A binder for this site has to solve two chemical problems at once. The target, a YdhG-like domain-containing protein from Thermosyntropha, presents strands and loops in which positively charged lysines and arginines lie among aromatic and aliphatic side chains, so a partner must accommodate charge while covering nonpolar surface. The binder here is an 81-residue minibinder. All structures and changes in binding described below come from computation, not from experiment.

Target sequence: MDLSRLLAQKHLYSEERLVEECHTLISRLYPGLAVRWAKIYGKRWAFIKGNQEGLSLHAEKYQLSPHIGIILDNPEAISPEDKKELLAALKECFNHGTG

Starting binder sequence: QIISKYYEIRALLTGDTLFVAIYLKKEDKYIINTYRLIGNRFVPEFLPFEIPGNGKSAEEAVRQEIEEGKPEVEEYRRERQ

Structure prediction before any mutation:
């Protein structure tokens, strides 16, 4: 499944399943990118899934929805342009209507 | 308590939660690490998060954060049961 197809099918998936599908897709598209996922409880982020081998001091955190965040542990492993495009697509996936 | 030119570290055990608060002097903020006591182990509960210093000691900042975050911690813990 590619990102375009996942976006078209996002209403069929729970947030938990979207995390699983997006994580698998990102692992294929950016195999060197260390990614973690978290559920958001206000300022508190609780780990869901991902690789914990990266250096946390350089990690970038991005909120994708009211309840889901993604952490890039090695943001230098993805170009700024690809990162911007990826994050925009992920925010769309987890946006309004996916619950 | 650990003190340096750039930061201070304080560990605070309250109830079943260990807070390790790292005060960043230049930025005037705390980095809060939280661990739940389960049996005789401290298990990480949340990723580190920031709260403003605002002239508060580590104890004051943690106590305020416990009160303000109580509904969110309760929700998280209910979902894990």

In the starting model, binder Phe46, Leu47 and Phe49 lie along the target's Lys43 to Ala46 stretch. A binder helix brings Glu65, Glu72, Glu75, Tyr76 and Glu79 toward target Lys39, Tyr41, Lys43 and Arg44. Each candidate carries one binder substitution and is compared with the running best, initially the starting design.

## Candidate 1: Tyr76Trp

Tyr76Trp makes a poorer predicted binder. The helical tyrosine rests against target Tyr41 and Ala46, whereas the tryptophan variant has no reliable docked arrangement. The larger indole may not fit the same space, but there are no dependable new contacts with which to check this.

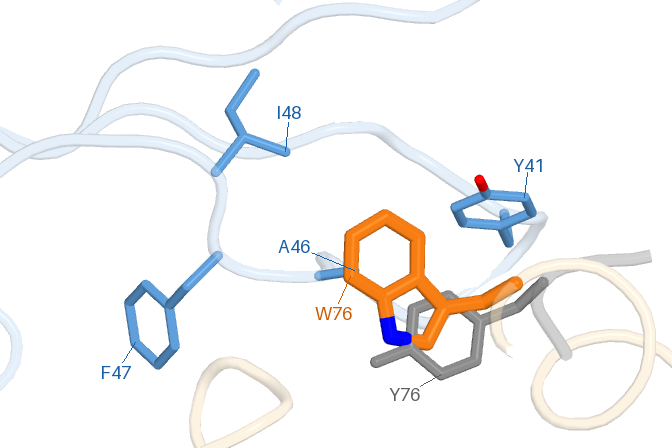
Tyr76Trp near target Tyr41 and Ala46, with the old side chain in gray, the new one in orange and target residues in blue. These views use one predicted model apiece and draw its polar contacts as dashes; some don't hold up in repeat predictions, and the text doesn't count them.

## Candidate 2: Glu72Asp

With Glu72Asp, the design is a better predicted binder. The shorter helical acid keeps its contact with target Tyr41 but gives up a salt bridge to target Arg44. Elsewhere, binder Thr34 gains a hydrogen bond to Arg44 and binder Glu68 pairs with target Lys43, while binder Glu65 stops packing against that lysine. Shortening the side chain may let these basic residues settle differently, although the contacts single out no cause. This candidate becomes the running best.

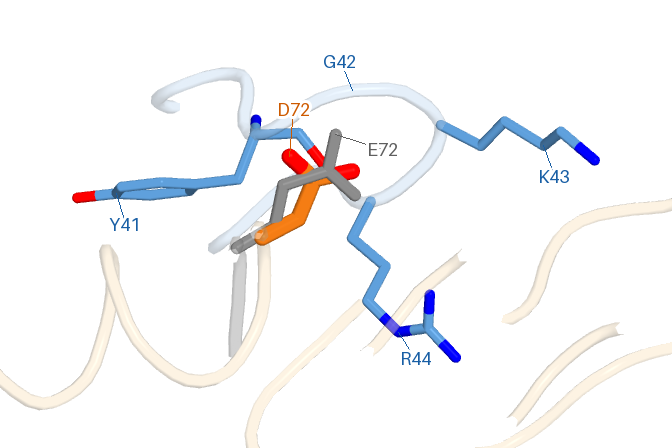
Glu72Asp beside target Tyr41, Lys43 and Arg44.

## Candidate 3: Phe46Met

Phe46Met yields a far poorer predicted binder. From its strand, the phenylalanine covers target Arg44, Trp45 and Ala46, while methionine reaches only Ala46. The binder shifts, picking up contacts around target Phe47, Gln52 and Leu57 but losing its salt bridges to target Lys43. A flexible hydrophobic chain seems a weak replacement for a flat ring.

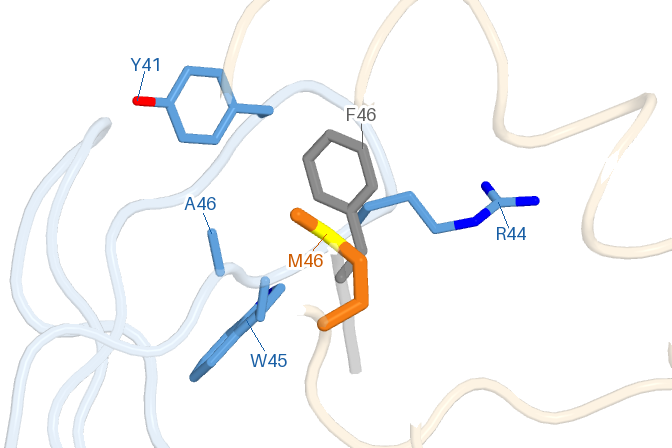
Phe46Met with target Arg44, Trp45 and Ala46.

## Candidate 4: Glu79Asp

Glu79Asp leaves predicted binding essentially unchanged. At this helical position, both acids form a salt bridge with target Lys39, and both hydrogen-bond to and lie against target Tyr41. The shorter carboxylate evidently reaches the same partners. The running best keeps Glu79.

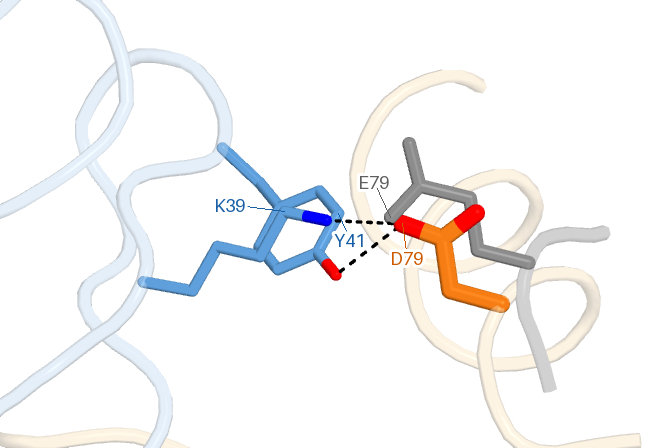
Glu79Asp next to target Lys39 and Tyr41.

## Candidate 5: Phe46Gly

The Phe46Gly candidate is a much poorer predicted binder, and its placement on the target is uncertain. Glycine removes the entire side chain that covered target Arg44, Trp45 and Ala46, and it may also loosen the binder's strand.

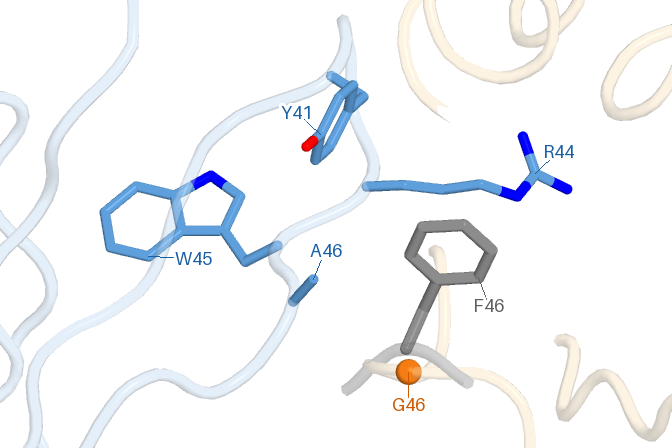
Phe46Gly laid onto the earlier design's pose, with target Arg44, Trp45 and Ala46.

## Candidate 6: Phe19Trp

Phe19Trp is neither a better nor a poorer predicted binder. Either ring on this binder strand only grazes target Arg44. Binder Glu65 regains its packing against target Lys43, while the Thr34 and Glu68 interactions that appeared in candidate 2 vanish, suggesting that those two are dispensable. Phe19 stays.

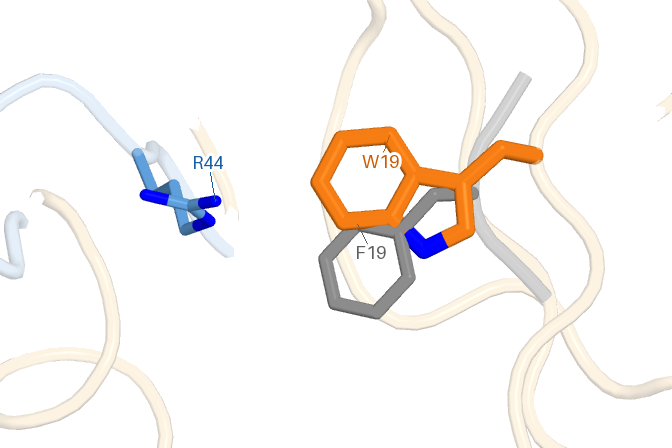
Phe19Trp near target Arg44, with the old binder laid onto the new pose.

## Candidate 7: Phe46Arg

A far poorer predicted binder results from Phe46Arg. Of the ring's three target partners, arginine retains only Arg44, and it brings one positive charge close to another. The binder moves, gaining contacts with target Leu55 and Leu57 while its Phe49 leaves target Lys43 and Arg44. Repulsion probably contributes, but since uncharged methionine and glycine also fare badly, loss of the ring is the likelier common cause.

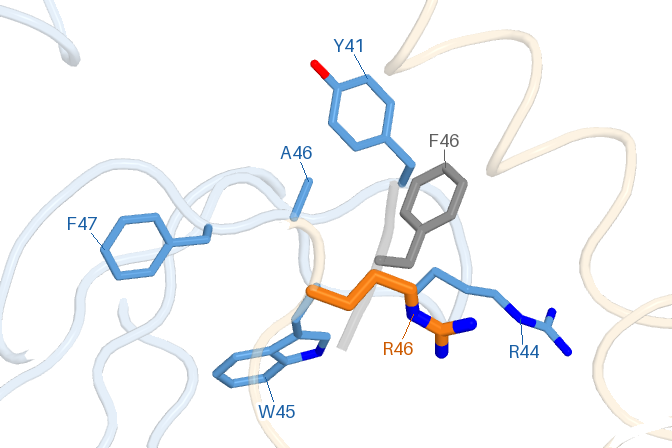
Phe46Arg with target Arg44, Trp45 and Ala46.

## Candidate 8: Glu65Val

Glu65Val gives a markedly poorer predicted binder. In the running best, this helical glutamate forms salt bridges with target Lys43 and Arg44, and with valine no trustworthy complex emerges. Valine cannot balance either charge, and its branching suits a helix less well, so both effects may contribute.

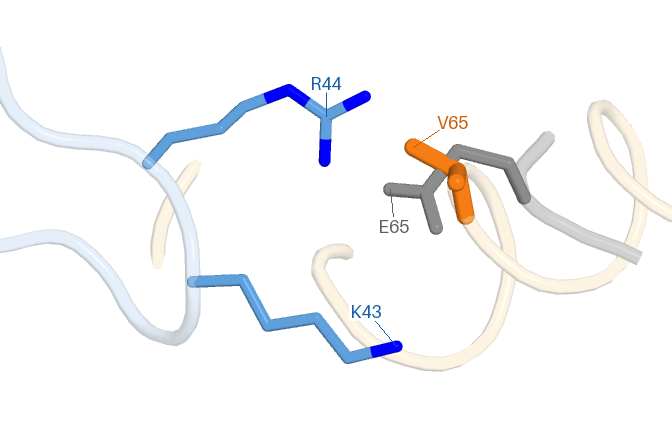
Glu65Val laid onto the earlier design's pose, beside target Lys43 and Arg44.

## Candidate 9: Glu75Tyr

Substituting tyrosine for Glu75 produces a poorer predicted binder. Both side chains lean from the helix onto target Tyr41, so the ring finds no new partner. Binder Thr34 loses its hydrogen bond to target Arg44, but that also happens without cost in candidate 6. The contacts leave the decline unexplained.

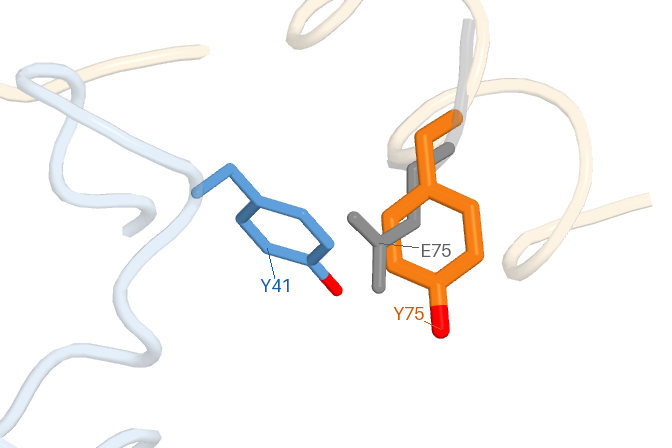
Glu75Tyr against target Tyr41.

## Candidate 10: Tyr76Gly

Tyr76Gly is a far poorer predicted binder, with no dependable position on the target. It removes the ring that meets target Tyr41 and Ala46 and puts a flexible residue into the helix. Taken with the tryptophan result, this suggests that the space suits a ring of about tyrosine's size.

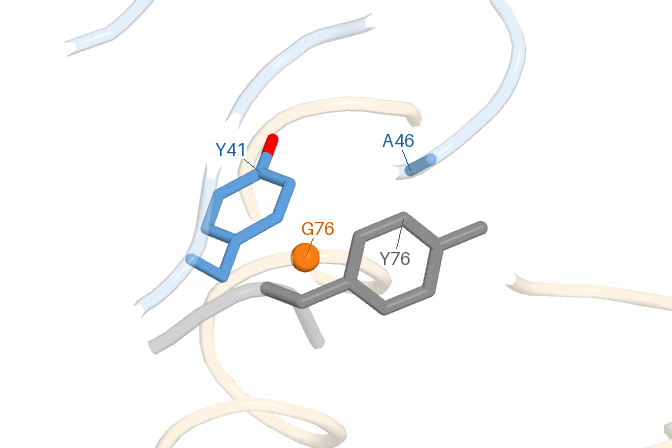
Tyr76Gly near target Tyr41 and Ala46.

## Candidate 11: Glu75Val

Predicted binding holds steady with Glu75Val. Valine still touches target Tyr41, although binder Glu68 loses its salt bridge to target Lys43. Position 75 apparently needs no negative charge, which points to bulk as a possible drawback of tyrosine. The substitution is not kept.

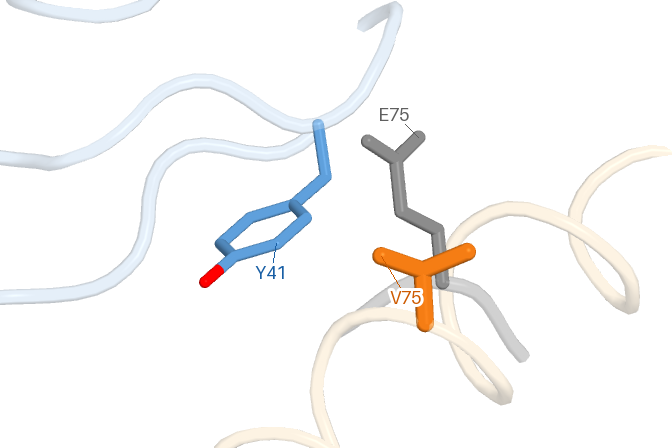
Glu75Val against target Tyr41.

## Candidate 12: Phe49Gln

Phe49Gln makes the design a poorer predicted binder. The phenylalanine, on a binder strand, lies against target Lys43 and Arg44, while glutamine only brushes these and Trp45. Binder Asp72 gains contacts from target Gly42 to Arg44, but binder Glu65 and Glu68 lose their salt bridges to Lys43, and binder Thr34 its bond to Arg44. In this pose, the ring may help position the two long basic side chains.

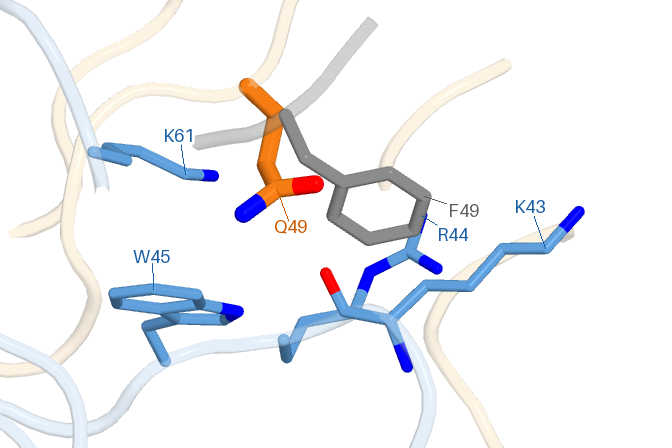
Phe49Gln with target Lys43, Arg44 and Trp45.

## Candidate 13: Pro48Asn

The Pro48Asn candidate is a far better predicted binder. The loop proline has no persistent target contact, whereas asparagine hydrogen-bonds to target Arg36 and makes a hydrogen bond involving backbone with target Lys61. The binder shifts so that its Tyr7 meets target Leu55 and Leu57, and its Ile9 meets Leu55. Among the contacts given up are binder Thr34 with target Arg44, binder Glu65 with target Lys43, and the packing of binder Leu47 against target Trp45.

Replacing proline both frees the backbone and adds a polar amide, which plausibly lets the binder settle over more of the site. Reaching the leucines is not enough alone, since candidate 7 also does so. This design is now the running best.

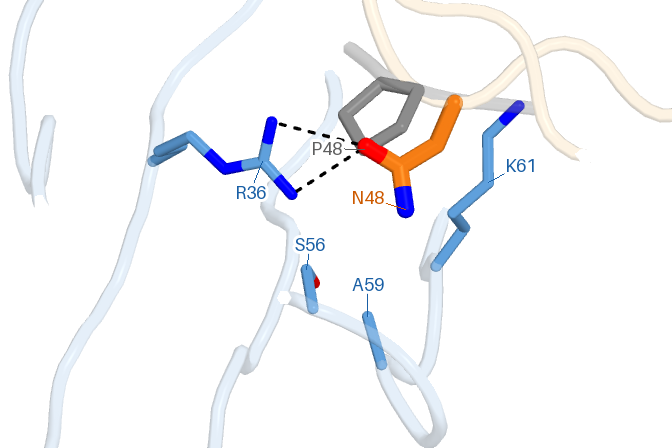
Pro48Asn with target Arg36 and Lys61, the old binder laid onto the new pose.

## Candidate 14: Phe49Thr

Phe49Thr brings no appreciable change in predicted binding. The ring's packing against target Lys43 and Arg44 gives way to glancing contacts with target Arg44 and Lys61. The new pose may depend less on this ring, or threonine may suit a strand better than glutamine does; the two were tried in different backgrounds. Phe49 is retained.

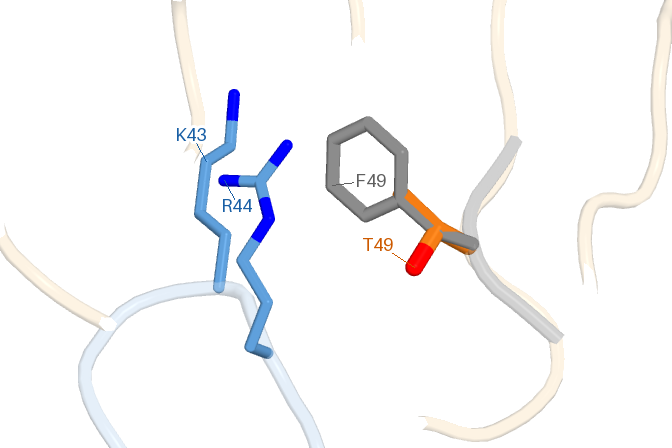
Phe49Thr beside target Lys43 and Arg44.

## Candidate 15: Phe49Pro

With Phe49Pro comes a much poorer predicted binder. Proline still packs against target Lys43 and Arg44, but binder Asn33 loses a hydrogen bond to target Arg36 and binder Asp72 parts from target Gly42. Because threonine is tolerated with less contact, the likely problem is proline's constrained backbone, which lacks an amide hydrogen and fits poorly in strands.

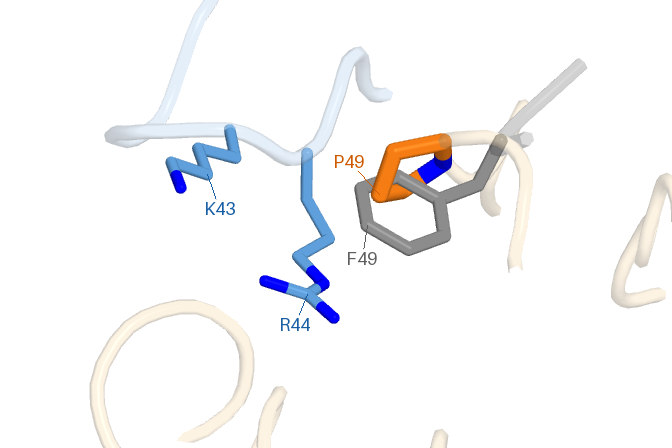
Phe49Pro beside target Lys43 and Arg44.

## Candidate 16: Leu47Phe

Leu47Phe is a considerably poorer predicted binder. The loop leucine nestles among target Arg36, Phe47 and Ile71, and its backbone hydrogen-bonds to that of target Trp45. Phenylalanine keeps the backbone bond and the first two contacts but loses Ile71. Binder Phe46 gains contact with Trp45, while binder Asn33 and Asp72 lose their links to target Arg36 and Gly42, respectively. The rigid ring probably cannot enter the space that leucine fills.

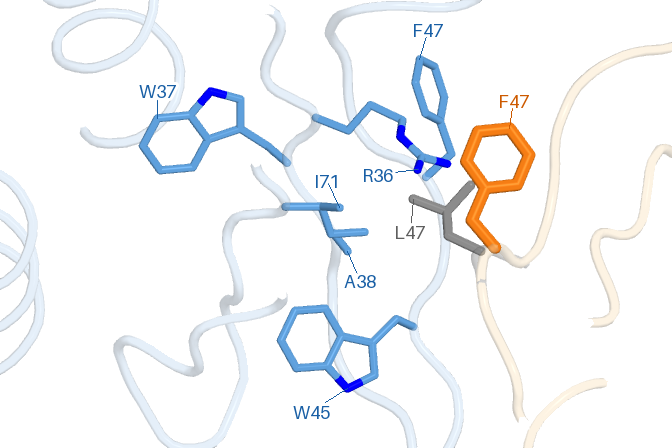
Leu47Phe among target Arg36, Trp45, Phe47 and Ile71.

## Candidate 17: Glu79Asp

Tried in the Asn48 background, Glu79Asp again gives an equivalent predicted binder. The salt bridge to target Lys39 and the hydrogen bond and packing with target Tyr41 all persist, so either acid appears to serve in both poses. The running best is unchanged.

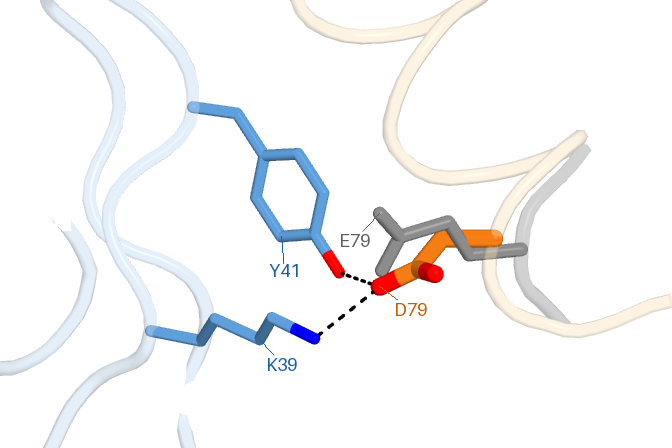
Glu79Asp with target Lys39 and Tyr41.

## Candidate 18: Glu75Asp

Glu75Asp makes little difference to predicted binding. The shorter acid scarcely reaches target Tyr41. Binder Glu65 gains a hydrogen bond involving backbone with target Arg44, while binder Asp72 loses a salt bridge to that arginine and binder Phe49 loses contact with target Lys43. Close packing from position 75 seems optional, and glutamate stays.

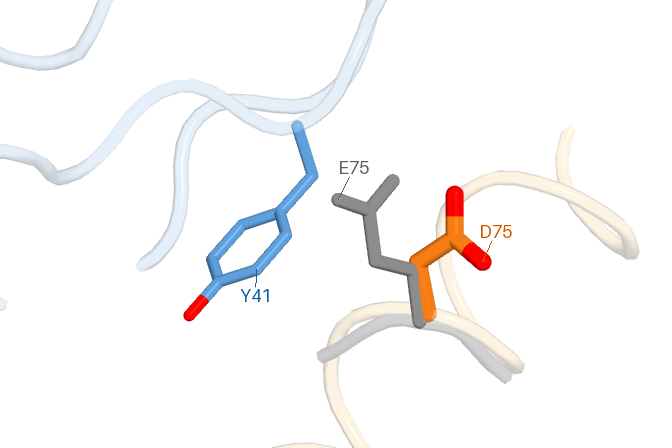
Glu75Asp near target Tyr41.

## The final design and the site's preferences

The best design overall is candidate 13, which carries Glu72Asp and Pro48Asn. It is a far better predicted binder than the starting design, and its interface is modelled with confidence.

Final binder sequence: QIISKYYEIRALLTGDTLFVAIYLKKEDKYIINTYRLIGNRFVPEFLNFEIPGNGKSAEEAVRQEIEEGKPDVEEYRRERQ

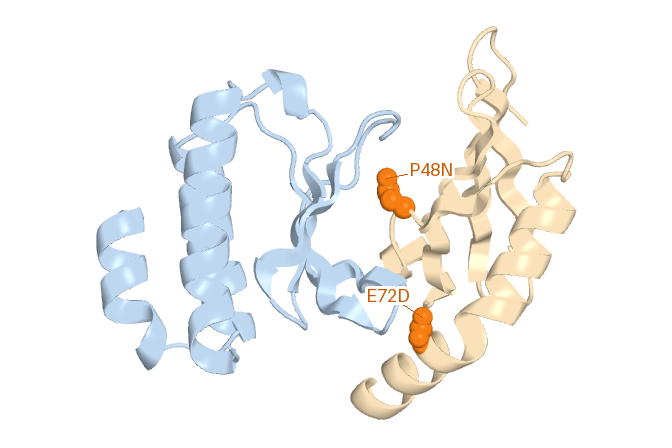
The whole final complex, with the target in pale blue, the binder in pale orange and the side chains that differ from the start as orange spheres.

The predictions favor a closely fitted hydrophobic center: phenylalanine at binder position 46 over target Arg44 and Ala46, leucine at 47 against target Arg36, Phe47 and Ile71, and tyrosine at 76 against target Tyr41 and Ala46. Binder residues 45 and 47 pair through their backbones with target Phe47 and Trp45. At 48, asparagine is favored over proline, engaging target Arg36 and Lys61 in a pose that also brings binder Tyr7, Ile9 and Ile22 onto the Leu55 and Leu57 patch of the target.

Around this center, the models favor acids facing the target's basic residues: glutamate at binder position 65 and aspartate at 72, both paired with target Arg44 in the final pose, and either acid at 79 for target Lys39 and Tyr41. Binder positions 19 and 75 are more forgiving, as is 49 toward threonine in the final background. The predictions argue against replacing the ring at 46, especially with a charge that repels target Arg44, and against larger rings at 47 or 76, glycine at 76, valine at 65, tyrosine at 75, and proline or, in the earlier pose, glutamine at 49.